Design review: a minibinder for a Streptomyces anti-sigma factor antagonist

The chemical problem at this site is that oily and charged side chains sit close together. The target, an anti-sigma factor antagonist from Streptomyces, presents a largely helical surface where isoleucines and a valine lie beside arginines and glutamates. A binder has to cover the nonpolar groups while leaving the charges with partners or with water.

Target sequence: MGKDQASRGEERVADTAETNEQAEPDRLSVTRSVVDGVTVVTVTGEVDHHTSGTLRQALTPADPDGACTVADLSGVPFMDSSGINVLIAGHQAHGPTGWLRLAGVRRPVLRTLEIVGLTPLLPCYPSVRDALAG

Starting design, an 80-residue minibinder: SLEELEEAFERFLDELEDELKDFLREVPGASEEEFAERLKAFKAEQYERARRFSGLDPRRVRREMRSQFDAVEFYFAMNQ

In silico complex, binder last:
């Protein structure tokens, strides 16, 4: 009982369909897609020490040359310092010819980004569409 | 009204963010002990000011304030 993490939520855990990694048993869902050559990482749930590693992998481009990523954070109600670290690492992993942009950042998370001075490095947009248009 | 209280809380959080940024500009060179003592005093002052929001969900009020304080602690640790 509880050993099959992929089936614990029964059929509703379809978010792991694209993954070649182990099923994510925690409260974070991360999916990737590509829109016009831009990687869109959709994040739902809380980011903390238990969940941040999954996000870190998703925000690290396989080829950093010219890599462009939008992190859709509209589903993220809370992020602690481990999540902030992941965003910093993601920014650094995109080279000078690429970028990491944030979409749909909720007010509690936005305030923490502003306090730590990250908004100049990680532009925040109201939506994925706006972030893609840049 | 409840709407006015919500709006006042959002303004309080915006002011708190600005005050925390000022706090971080005033602590360069502080020891970890000095920083922790100053932040503890600042938190106590802000929680006292926040008592006027008792008509809002106390878990929400606490979480939103705590997330800002945690960001300041993280920033200080990263810059030592």
């Amino acid at each position: 009982m509880g050993k099959d993490q992929a089936s614990r939520g029964e059929e509703r855990v379809a978010d792991t369909a694209e993954t070649n990694e182990q099923a994510e048993p925690d409260r974070l869902s991360v999916t990737r897609s590509v829109v016009d050559g831009v990687t869109v990482v959709t994040v739902t749930g809380e980011v903390d020490h238990h969940t941040s590693g999954t996000l870190r992998q998703a925000l690290t481009p396989a080829d950093p040359d010219g890599a462009c990523t939008v992190a859709d954070l509209s589903g993220v109600p809370f992020m602690d310092s481990s999540g902030i670290n992941v965003l910093i690492a993601g920014h650094q992993a995109h080279g000078p010819t690429g970028w990491l942009r944030l979409a749909g950042v909720r007010r509690p998370v936005l305030r923490t980004l502003e306090i730590v001075g990250l908004t100049p490095l990680l532009p925040c947009y109201p939506s994925v569409r706006d972030a893609l248009a840049g | 009204s409840l709407e006015e209280l919500e709006e006042a809380f959002e303004r309080f959080l915006d002011e708190l963010e600005d005050e925390l940024k000022d706090f971080l500009r005033e602590v360069p060179g502080a020891s970890e002990e000095e920083f922790a003592e100053r932040l503890k005093a600042f938190k106590a002052e802000q929680y006292e000011r926040a008592r006027r929001f008792s008509g809002l969900d106390p878990r929400r009020v606490r979480r939103e304030m705590r997330s800002q304080f945690d960001a300041v602690e993280f920033y200080f640790a990263m810059n030592q």

In the starting design, the binder's helix 1 faces the target's Arg107, Arg111, Glu114 and Ile115. Its helix 3 runs from the target's Glu46 and Phe78 across a patch that includes Ile84, Ile115 and Val116. All structures and effects on binding here are computed, reflecting how a prediction model judges the interface, and none is measured. Each step mutates the current lead, initially the starting design, and is compared with it.

Step 1. Q68L replaces a glutamine on binder helix 3 that lies against the target's Arg111 and Ile115. The mutant is expected to be a stronger binder and becomes the current lead. Leu68 touches the same two residues, so the gain probably comes from chemistry: a hydrocarbon suits isoleucine and the aliphatic stem of arginine better than a polar amide does.

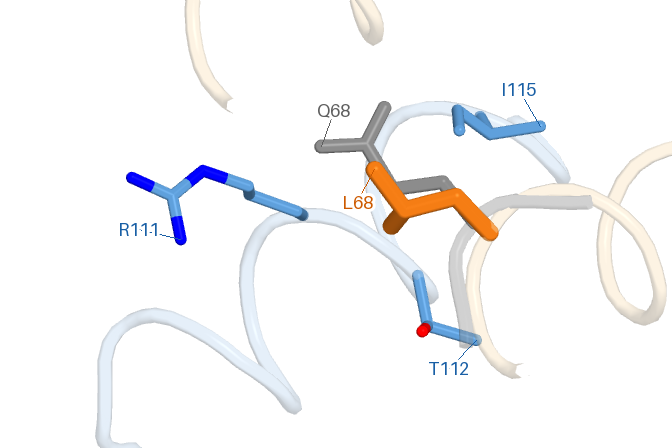
Q68L beside the target's Arg111, Thr112 and Ile115, with the old side chain in gray, the new one in orange and target residues in blue. The close-ups each come from a single predicted structure, whose polar contacts are dashed; the text follows the consensus of the predictions, so the two can differ.

Step 2. Y75H changes a helix 3 tyrosine that rests on the target's Val116. A stronger binder is expected, and the mutation is carried forward. His75 keeps that contact and adds hydrogen bonds to the target backbone at Ile115 and Val116. The shorter ring probably places a polar nitrogen where tyrosine cannot. Elsewhere, binder Lys21 gains a salt bridge with target Glu114, binder Val72 meets target Ile115, and binder Phe74 leaves target Ser81.

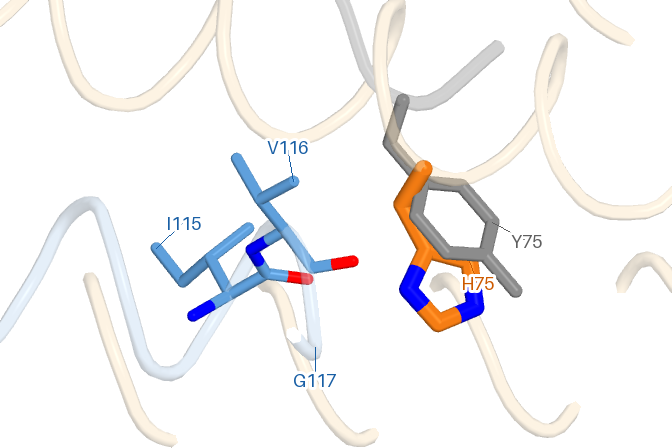
Y75H with the target's Ile115, Val116 and Gly117.

Step 3. D18E lengthens an acidic side chain on helix 1 that has no consistent contact with the target. Expected binding is about the same, so the current lead stands. Glu18 finds no partner either, and the charge is unchanged.

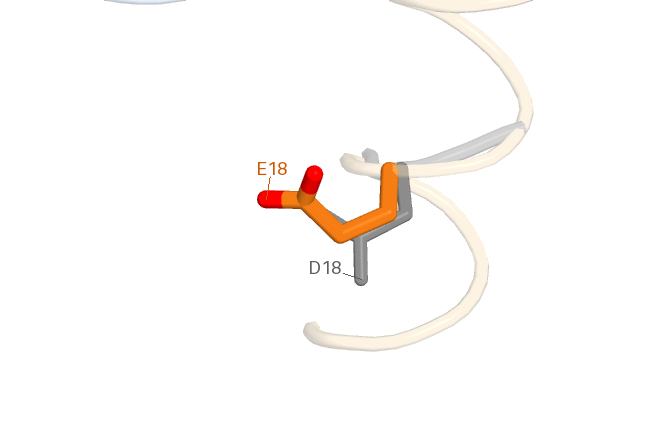
D18E, with no target residue near enough to draw.

Step 4. E64Q removes the charge from a helix 3 glutamate that only grazes the target's Pro108. The mutant is expected to bind about as well and is not kept. Gln64 makes the same faint contact, which suggests that the charge contributes little here.

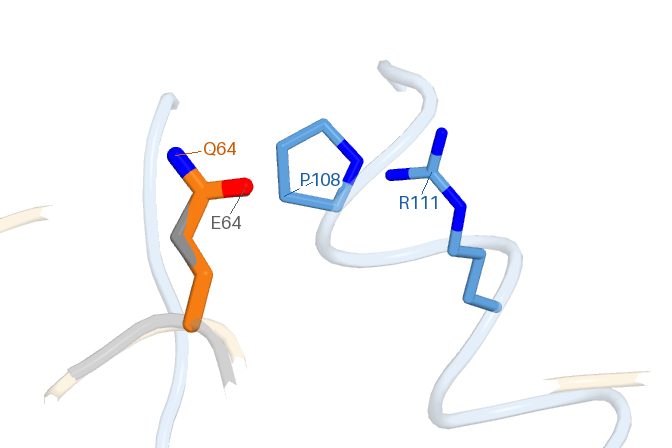
E64Q near the target's Pro108 and Arg111, with the old binder overlaid on the new pose.

Step 5. F42V shrinks a helix 2 phenylalanine that makes no lasting target contact. No real change in binding is expected, and Phe42 stays. Val42 is also off the interface. Binder Val72 loses touch with target Ile115, apparently at little cost.

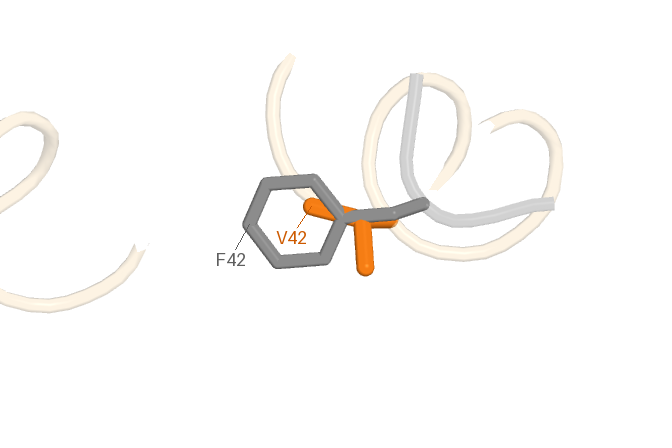
F42V, with no target residue in drawing range.

Step 6. P58Q replaces a proline on helix 3 that does not engage the target. The result is expected to be neither a stronger nor a weaker binder, and the current lead is retained. Gln58 makes no sustained contact either, which probably explains the indifference.

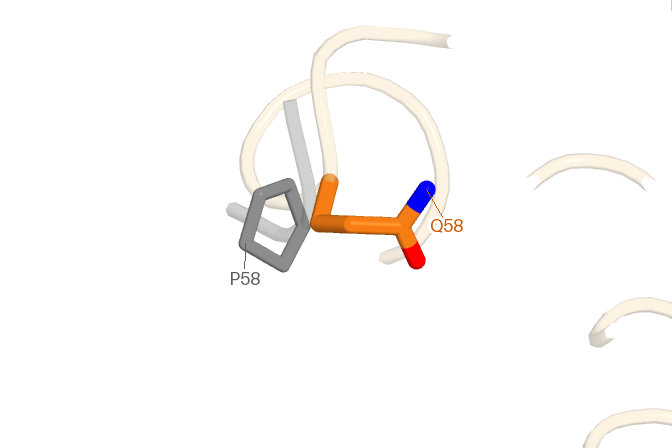
P58Q, with no target residue close enough to show.

Step 7. E10A trims a helix 1 glutamate that, in the current lead, holds the target's Arg111 through a salt bridge and a backbone hydrogen bond. Predicted binding holds level, and the mutation is not adopted. Ala10 loses the salt bridge but keeps the hydrogen bond. The charge may be dispensable because binder Asp14 already pairs with that arginine.

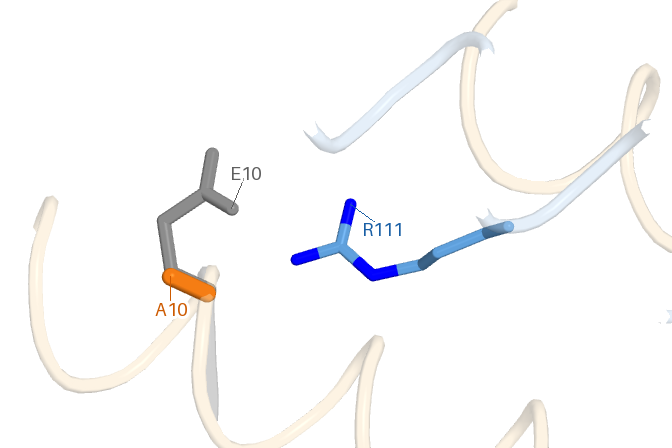
E10A next to the target's Arg111.

Step 8. L68W puts a large aromatic ring where the binder's leucine meets the target's Arg111 and Ile115. This design is expected to be a far weaker binder, and Leu68 remains. The model cannot place the mutant on the target with confidence, so its contacts are unknown. The likely trouble is bulk in a space that accommodates glutamine or leucine.

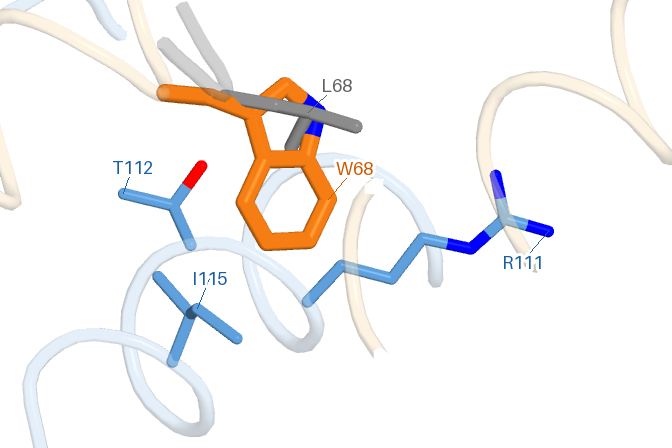
L68W with the target's Arg111, Thr112 and Ile115.

Step 9. A71Y enlarges a helix 3 alanine whose methyl group sits against the target's Thr112 and Ile115. A much weaker binder is expected, and the mutation is dropped. No reliable arrangement of the complex emerges. Alanine's contacts imply that the two proteins come very close here, probably too close for a ring.

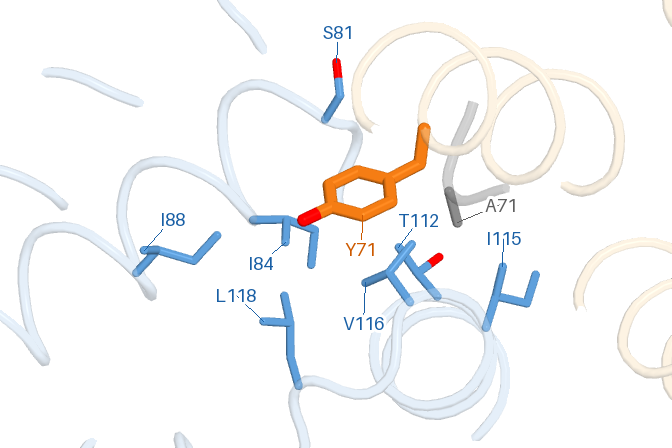
A71Y among the target's Ser81, Ile84, Ile88, Thr112, Ile115, Val116 and Leu118.

Step 10. E17S alters a helix 1 glutamate that, in the current lead, forms a salt bridge with the target's Arg107 and lies on Arg111 and Ile115, but also sits near the like-charged Glu114. Binding is expected to be essentially unchanged, so Glu17 stays. Ser17 touches only Arg111. Relief from the repulsion may offset the lost salt bridge and packing.

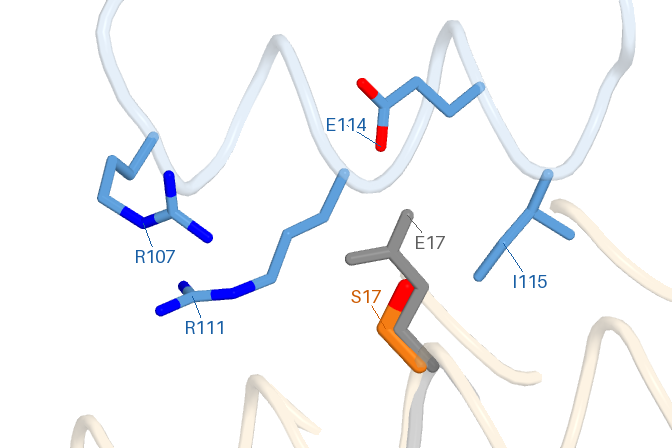
E17S with the target's Arg107, Arg111, Glu114 and Ile115.

Step 11. E17D shortens the same glutamate, with its links to the target's Arg107, Arg111 and Ile115, while preserving its charge. The mutant is expected to be a weaker binder and is set aside. Like serine, Asp17 loses Arg107 and Ile115, yet it remains close to Glu114, so it seems to keep the penalty without the benefits. Binder Lys21 also shifts its packing from target Glu114 to Ile115, and binder Phe74 loses target Ile84.

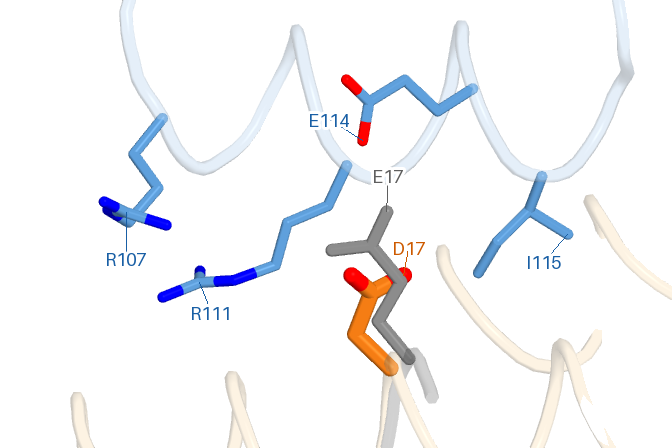
E17D with the target's Arg107, Arg111, Glu114 and Ile115.

Step 12. L24F swaps in a ring for a helix 1 leucine that just brushes the target's Ile115. Weaker binding is predicted, and the current lead holds. Phe24 makes no stable target contact. Binder Lys21 gives up its salt bridge with target Glu114 and settles on Ile115, while binder His75 loses its hydrogen bond to the Ile115 backbone. The extra bulk may be nudging these neighbors out of position.

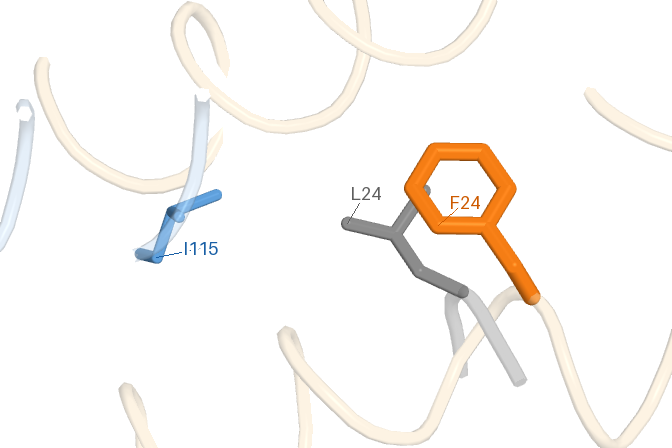
L24F near the target's Ile115.

Step 13. D14Q neutralizes and lengthens a helix 1 aspartate that forms salt bridges with both Arg107 and Arg111 of the target. The expectation is a weaker binder, so Asp14 is kept. Gln14 offers only a hydrogen bond to Arg111. Binder Glu10 and Glu17 pick up salt bridges with Arg107 and Arg111 respectively, but Glu10 loses its backbone hydrogen bond. These new pairings apparently cannot replace a carboxylate that engages both arginines.

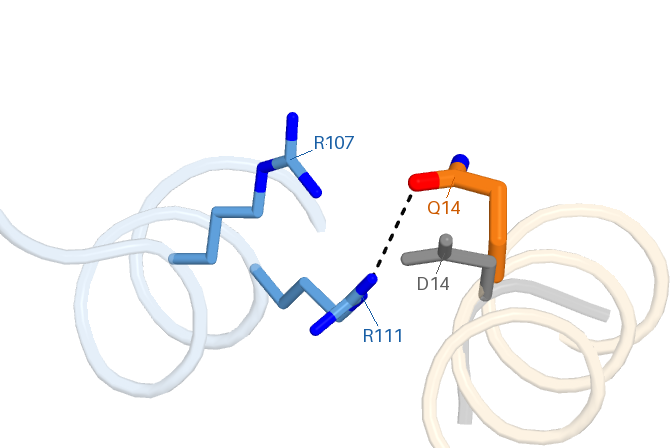
D14Q with the target's Arg107 and Arg111.

Step 14. A71L places a branched aliphatic side chain at the binder alanine that touches the target's Thr112 and Ile115. It is expected to be a far weaker binder and is discarded. As with tyrosine, the model finds no convincing way to seat the binder. Since leucine suits nonpolar surroundings chemically, size is the probable obstacle for both.

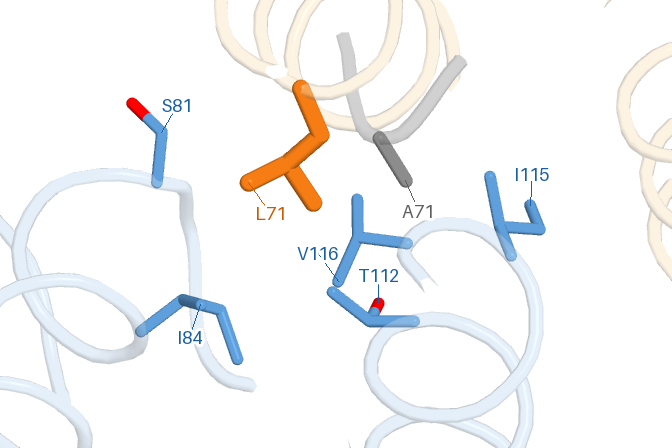
A71L among the target's Ser81, Ile84, Thr112, Ile115 and Val116.

Step 15. D14E adds a methylene to the binder aspartate that bridges the target's Arg107 and Arg111. This variant is expected to bind more weakly, leaving the current lead in place. Glu14 pairs with Arg107 alone. Binder Glu17 gains a salt bridge with Arg111, but binder Glu10 again loses its backbone hydrogen bond, and binder Lys21 stops packing against target Glu114. Together with step 13, this suggests that the position needs aspartate's short reach as well as its charge.

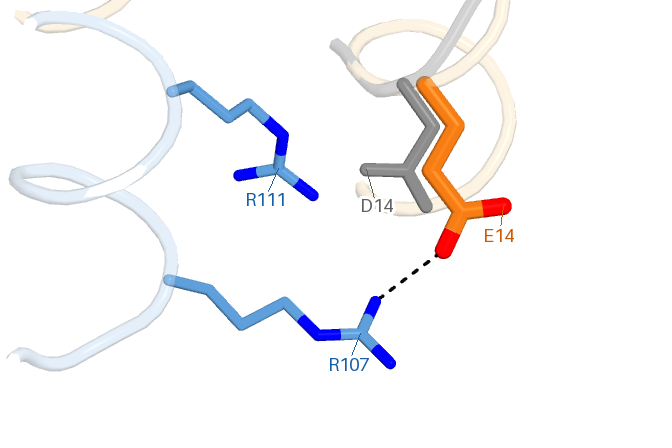
D14E with the target's Arg107 and Arg111.

Step 16. F74I exchanges a helix 3 phenylalanine, spread over the target's Ile84, Asn85, Ile88 and Val116, for a smaller branched residue. The design is expected to be a stronger binder and takes over as the current lead. Ile74 keeps Ile84 and Val116, gains Ser81, and gives up Asn85 and Ile88. The contacts alone do not explain the gain, though a compact side chain may let the helix sit more snugly.

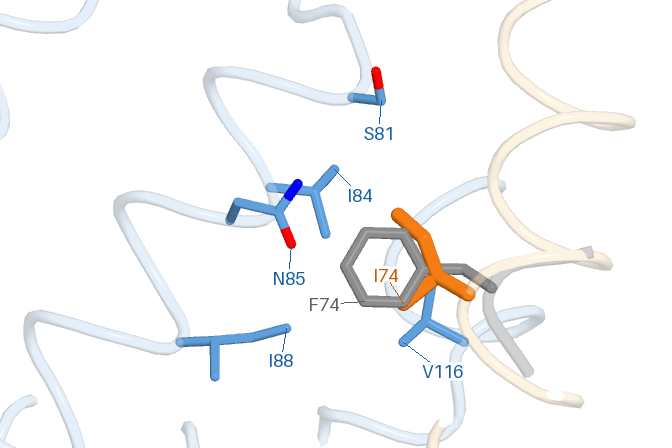
F74I with the target's Ser81, Ile84, Asn85, Ile88 and Val116.

Step 17. E64Q is applied to the lead that now carries Ile74, where binder Glu64 still only skims the target's Pro108. Expected binding stays about level, and the mutation is left out. Gln64 lightly touches the target's Phe78 as well as Pro108, probably too faintly to matter.

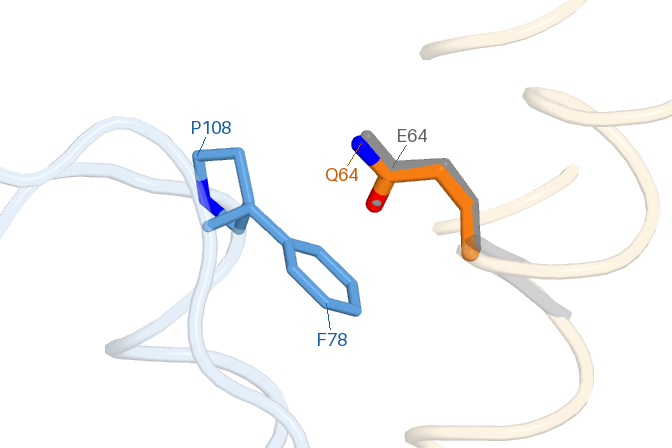
E64Q near the target's Phe78 and Pro108.

The best design overall carries Q68L, F74I and Y75H, all on helix 3. It is expected to be a far stronger binder than the starting design, and its interface is predicted with confidence.

Final sequence: SLEELEEAFERFLDELEDELKDFLREVPGASEEEFAERLKAFKAEQYERARRFSGLDPRRVRREMRSLFDAVEIHFAMNQ

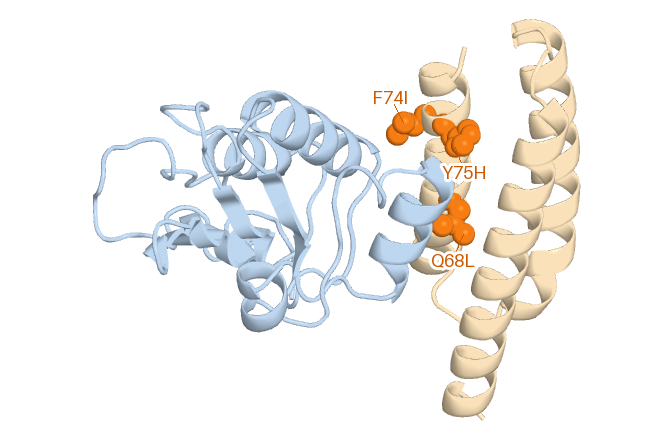
The final complex, with the target in pale blue, the binder in pale orange and the side chains that differ from the start as orange spheres.

Against this target, the predictions favor compact nonpolar side chains along binder helix 3: leucine at 68 against the target's Arg111 and Ile115, alanine at 71 against Thr112 and Ile115, and isoleucine at 74 against Ser81, Ile84 and Val116. At 75 they favor histidine, which hydrogen-bonds to the target backbone at Ile115 and Val116.

On helix 1, they favor aspartate at 14, pairing with both Arg107 and Arg111 of the target. Position 10 tolerates alanine, and position 17 accepts glutamate or serine. The final model also has salt bridges from binder Lys21 to target Glu114 and from binder Arg63 to target Glu46, plus binder Leu13 and Leu20 against target Arg111 and Ile115 respectively, though none of these positions is tested by mutation.

The predictions argue most strongly against added bulk at binder positions 68 and 71. They also disfavor phenylalanine at 24, glutamine or glutamate at 14, and aspartate at 17, where a short acid sits near the target's Glu114 without a compensating salt bridge.